# Designing a minibinder against a CMP/dCMP-type deaminase

The target is a CMP/dCMP-type deaminase domain-containing protein from leotiomyceta.

Target sequence: MASEAPPYPRFEPGDHDAFMELAIEEAKKSQPDPGKFAVGAVLVDADTGQVLSSGFYLEYPDDYLGDVGSTHAERSCFIKIAKAYGIPEDRIHKVLPPNTAVYTTLEPCSARPSGDTPCISRILGLRSVVKTVYVGIRTPGASPARDYGKEALEAGGVSVIYPSEHLKDRITEVSMAGGTKA

Starting binder sequence: MSIAEDFLEFIEVQLYPDIIMFQVIMKRALEGDEDFGDEDIEYMIKLLERIRKKIEKFLEKQRQ

All structures here, and all judgments that a replacement strengthens, weakens or preserves binding, are computed rather than measured.

1. Would D40N/R50K, both in helix 2, make the binder hold the target more firmly? No, it is predicted to hold about as firmly as the starting design, which remains the baseline. Asn40 keeps the hydrogen bond Asp40 makes to target Tyr148, suggesting that the charge is dispensable. The shorter Lys50 loses arginine's hydrogen bond to the backbone of target Asp116.

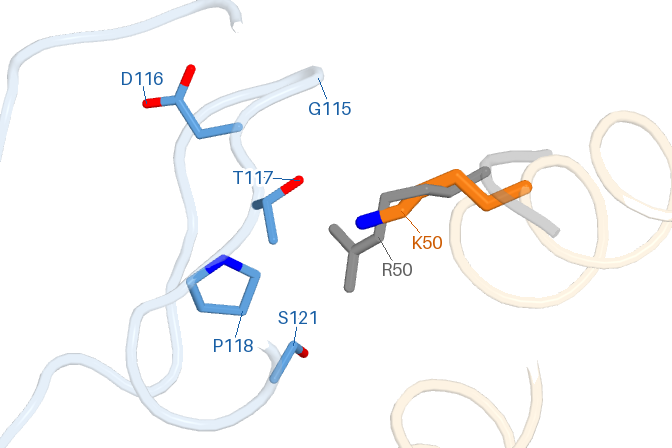
R50K is shown with the old side chain gray, the new one orange and target residues, including Asp116, Thr117 and Pro118, blue. Only one of the repeated predictions is pictured each time, with dashes for its possible hydrogen bonds; the discussion ignores those that don't recur across predictions.

2. Is R50L positive, negative or neutral for affinity? Neutral, by prediction, so the baseline stands. Leucine cannot form arginine's side-chain hydrogen bond, but it rests against target Asp116 and Thr117, which may compensate.

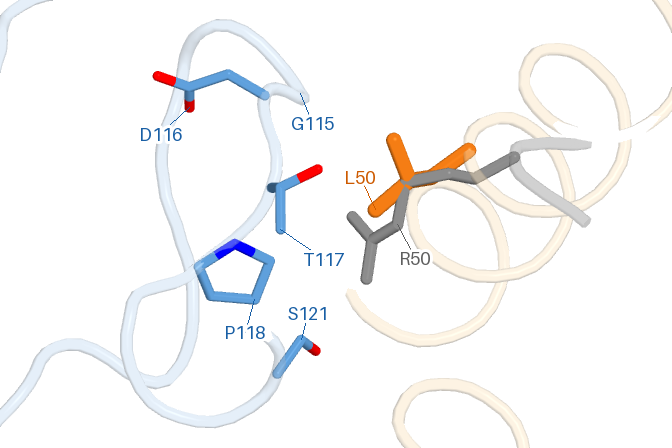
R50L is shown beside target Asp116, Thr117 and Pro118.

3. Were the binder to carry P17Q in helix 1, how would it fare? It is predicted to bind worse than the baseline. Gln17 lies against target Ser121 and Leu124, as proline does, but binder Val13, Asp18 and Arg50 lose contacts. The longer side chain may shift how the binder sits.

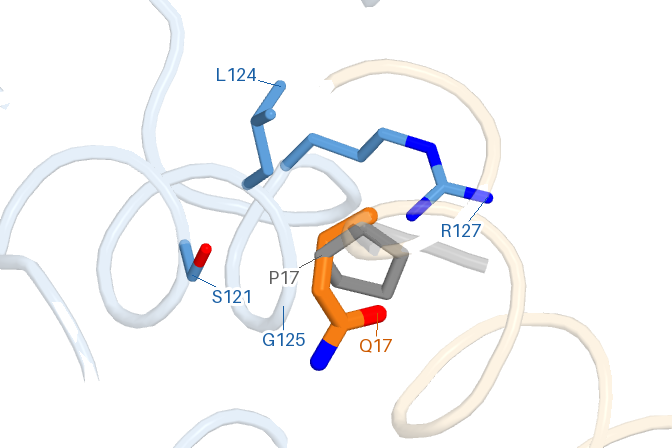
P17Q is shown with target Ser121, Leu124 and Gly125.

4. Would K46L/R50K in helix 2 give a firmer hold? No, the computed hold is about the same, and neither replacement is kept. Leu46 trades a hydrogen bond to the backbone of target Pro113 for contact with target Gly115, while Lys50 bonds to the target backbone at Gly115 as well as Asp116. This target loop seems to accept several arrangements.

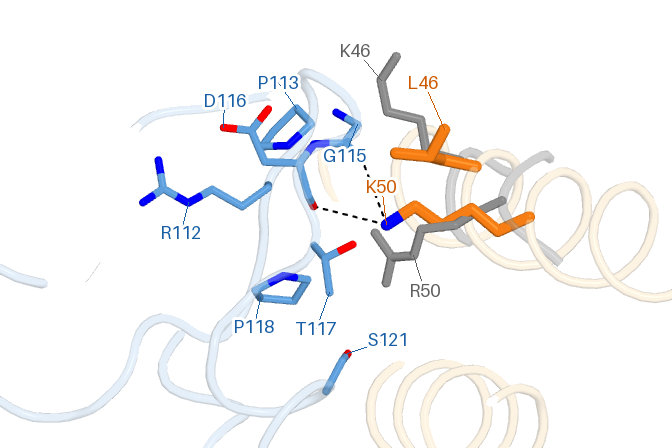
K46L/R50K is shown with target Pro113, Gly115 and Asp116.

5. How does P17L rate for affinity? Strongly negative, the prediction says. Proline nestles against target Ser121 and Leu124, whereas this variant cannot be placed reliably on the target. Leucine may be too bulky, but there are no dependable contacts to confirm that.

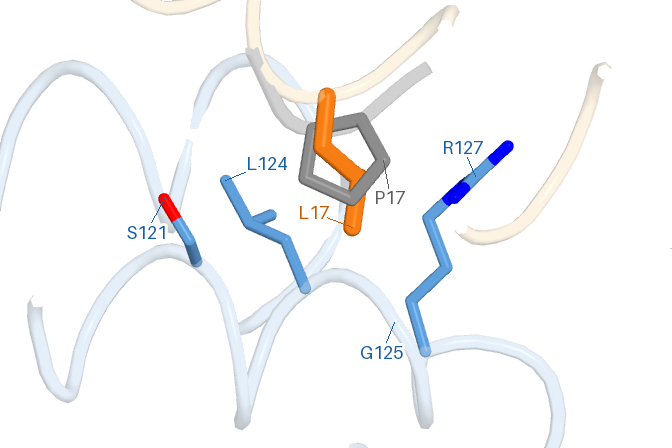
P17L appears with target Ser121, Leu124 and Arg127.

6. How would a binder with V13K in helix 1 compare with the baseline? It is expected to do worse. Valine sits against target Asp90, but lysine meets target Gly125 instead and forms no salt bridge with the aspartate. A long, charged side chain may fit poorly here.

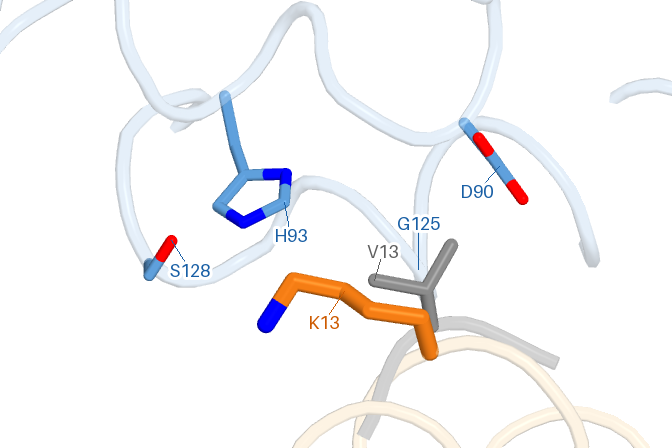
V13K is shown among target Asp90, His93 and Gly125.

7. With Y43I in helix 2, would the binder grip more firmly? Yes, by prediction, and this variant becomes the baseline. Tyrosine hydrogen-bonds to the backbone of target Ser110 and leans on target Ala111, while isoleucine only grazes target Arg146. The contacts do not explain the gain, though a smaller nonpolar side chain may fit more easily between these target loops.

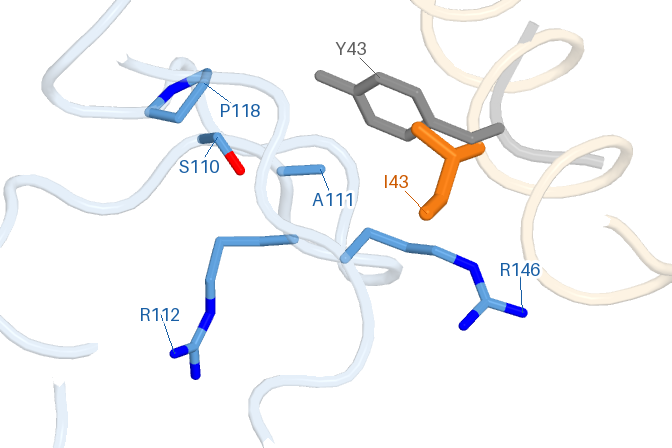
Y43I is shown with target Ser110, Ala111 and Arg146.

8. Does V13T raise, lower or preserve affinity? It is predicted to preserve it, and Val13 stays. Contact moves from target Asp90 to Gly125, as it does with lysine, so that shift alone is unlikely to be harmful. Threonine's compact, valine-like shape may be what counts.

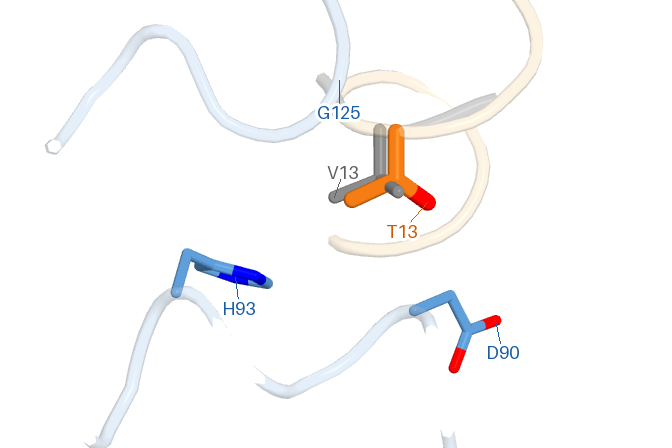
V13T is shown near target Asp90, His93 and Gly125.

9. Were the binder to carry D40Q, how would it fare? It is modelled as on par with the baseline, which is unchanged. Asp40 now has a salt bridge to target Arg146 and a hydrogen bond to target Tyr148, while glutamine simply lies against the tyrosine. Neither polar interaction appears essential.

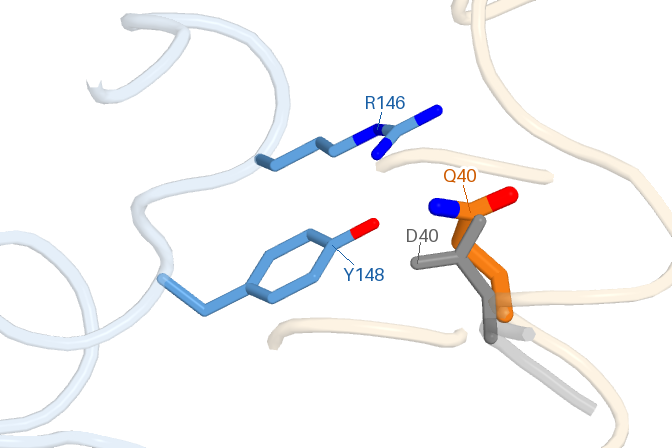
D40Q is shown beside target Arg146 and Tyr148.

10. Would M21P in helix 1 tighten the hold? Yes, the predicted hold is firmer, and Pro21 joins Ile43 in the baseline. Methionine reaches target Ser110, Ile120 and Ala152, and proline keeps only the last. Binder Ile20 and Ile43 gain contact with target Ala155 and Tyr148, respectively, while binder Val24 leaves that tyrosine. Proline usually strains a helix, but its compactness or a slight bend may help other residues settle.

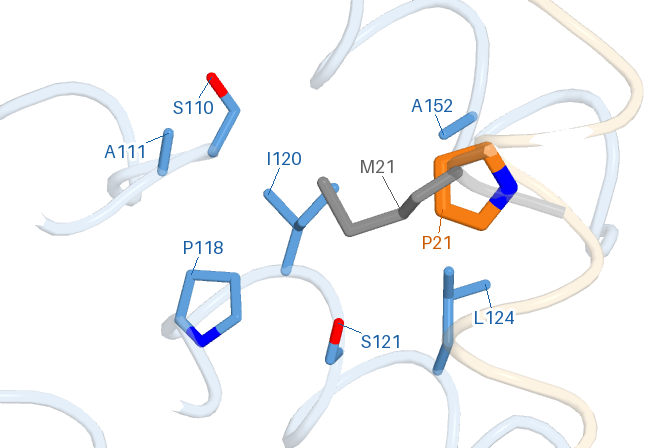
M21P is shown with target Ser110, Ile120 and Ala152.

11. Is P17I positive, negative or neutral for affinity? Strongly negative, as computed. Isoleucine retains proline's contacts with target Ser121 and Leu124, yet binder Glu9 loses contacts with target Arg91 and His93, and binder Val13 leaves target Asp90. Extra bulk may displace the early part of helix 1.

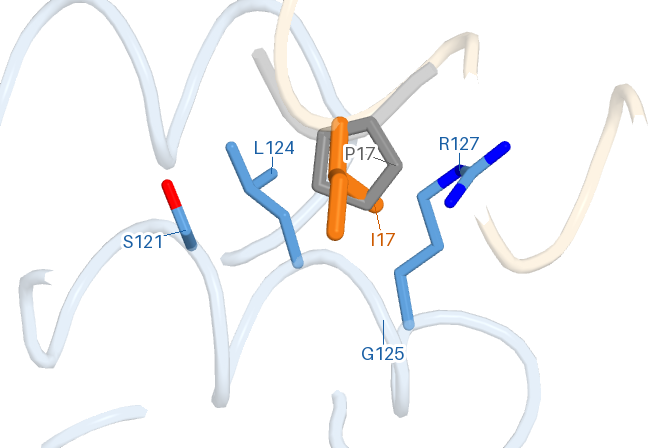
P17I appears beside target Ser121, Leu124 and Gly125.

12. How would V13T fare now that the baseline carries Pro21? The prediction again puts it level, and valine is retained. Thr13 gives up valine's close contact with target Asp90 and only brushes that residue, His93 and Gly125, suggesting that the contact contributes little.

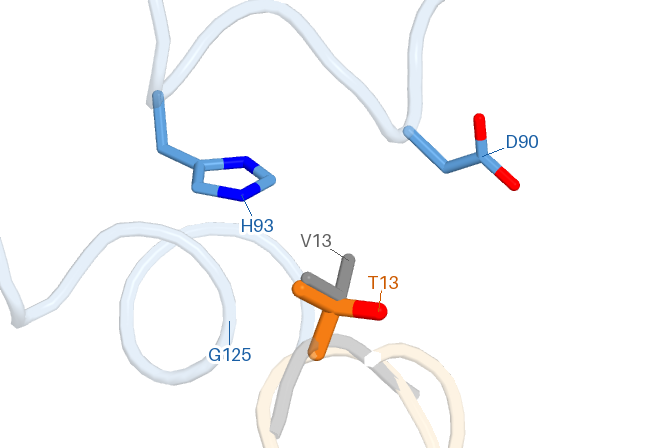
V13T appears with target Asp90, His93 and Gly125.

13. Would D18E/D40S, one replacement in each helix, give a firmer grip? Yes, a firmer grip is predicted, and both enter the baseline. Glu18 keeps the hydrogen bond to target Ser121. Ser40 gives up aspartate's bonds to target Arg146 and Tyr148 and just skims target Ala145, while binder Glu39 gains a hydrogen bond to target Ser143. Longer reach at 18 or less crowding at 40 could help, but neither is tested alone.

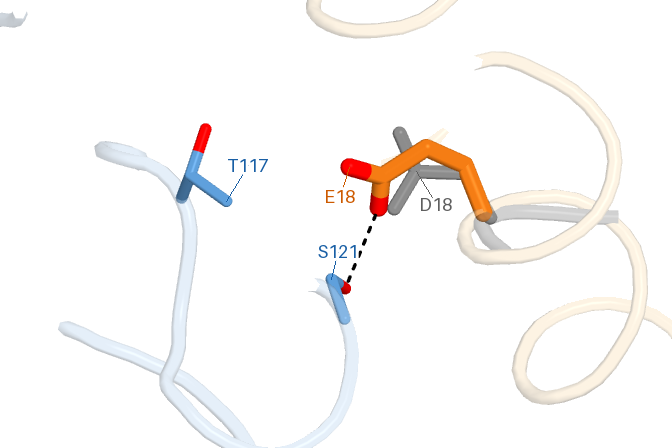
D18E is shown with target Thr117 and Ser121.

14. How does I25A in helix 1 rate for affinity? Negative, by prediction. Isoleucine presses against the ring of target Tyr148, whereas alanine makes no lasting contact with the target. Losing this hydrophobic contact plausibly explains the decline, and binder Glu39, Ile43 and Lys46 lose contacts too.

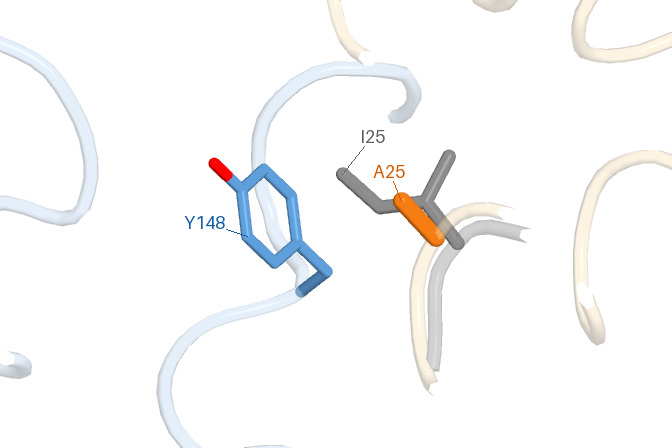
I25A is shown beside target Tyr148.

15. Were the binder to carry I25P, how would it compare? It is expected to bind far worse than the baseline. Proline still meets target Tyr148, but binder Tyr16, Ile20 and Pro21 part from target Arg127, Ala152 and Tyr148, respectively. Another proline, following those at 17 and 21, may distort the helix too much.

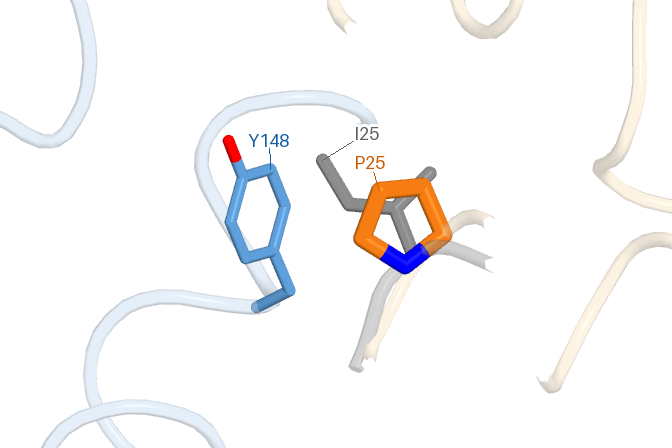
I25P appears with target Tyr148.

16. Would V13F/E39L make the binder hold more firmly? No, its predicted hold is far weaker. The bulky Phe13 meets target His93 in place of Asp90. In helix 2, Leu39 still touches target Ala145 but loses glutamate's hydrogen bond to target Ser143 and salt bridge to target Arg146. Crowding at 13, lost polar bonds at 39, or both could be responsible.

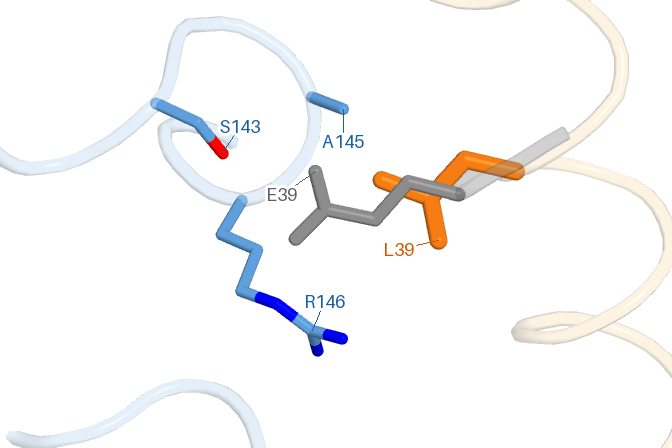
E39L is shown with target Ser143, Ala145 and Arg146.

The best design carries D18E/M21P/D40S/Y43I. It is predicted to bind far better than the starting design, with a confidently modelled interface.

Final binder sequence: MSIAEDFLEFIEVQLYPEIIPFQVIMKRALEGDEDFGDESIEIMIKLLERIRKKIEKFLEKQRQ

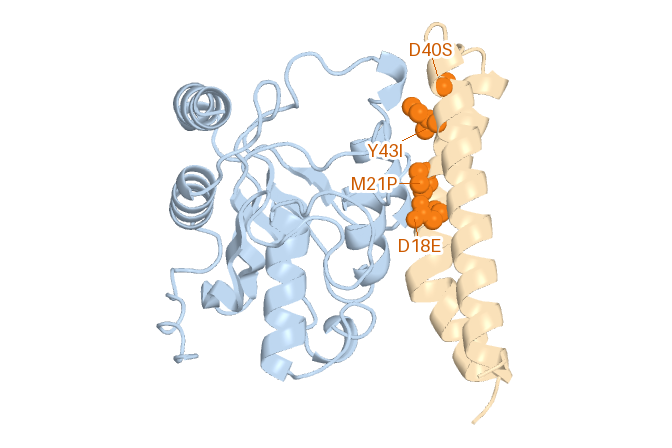
The final complex shows the target in pale blue and the binder in pale orange, with side chains that differ from the start as orange spheres.

The predictions favor a compact, nonpolar face on binder helix 1: Pro17 against target Ser121 and Leu124, and Pro21 and Ile25 against target Tyr148. Binder Ile20 and Val24 extend this face over target Ala152, while binder Glu9, Glu12 and Arg28 form salt bridges with target Lys94, Arg127 and Glu151, respectively, although no variant tests these five positions.

On helix 2, the predictions prefer isoleucine to tyrosine at 43, where it ends up against target Ala111, Ala145, Arg146 and Tyr148. They also favor a small Ser40 combined with helix 1's Glu18, which hydrogen-bonds to target Ser121. Binder positions 46 and 50 tolerate the replacements tried, and position 13 accepts valine or threonine. The changes predicted to weaken binding, and so best avoided, are larger side chains at 17, lysine at 13, alanine or proline at 25, and Phe13 together with Leu39.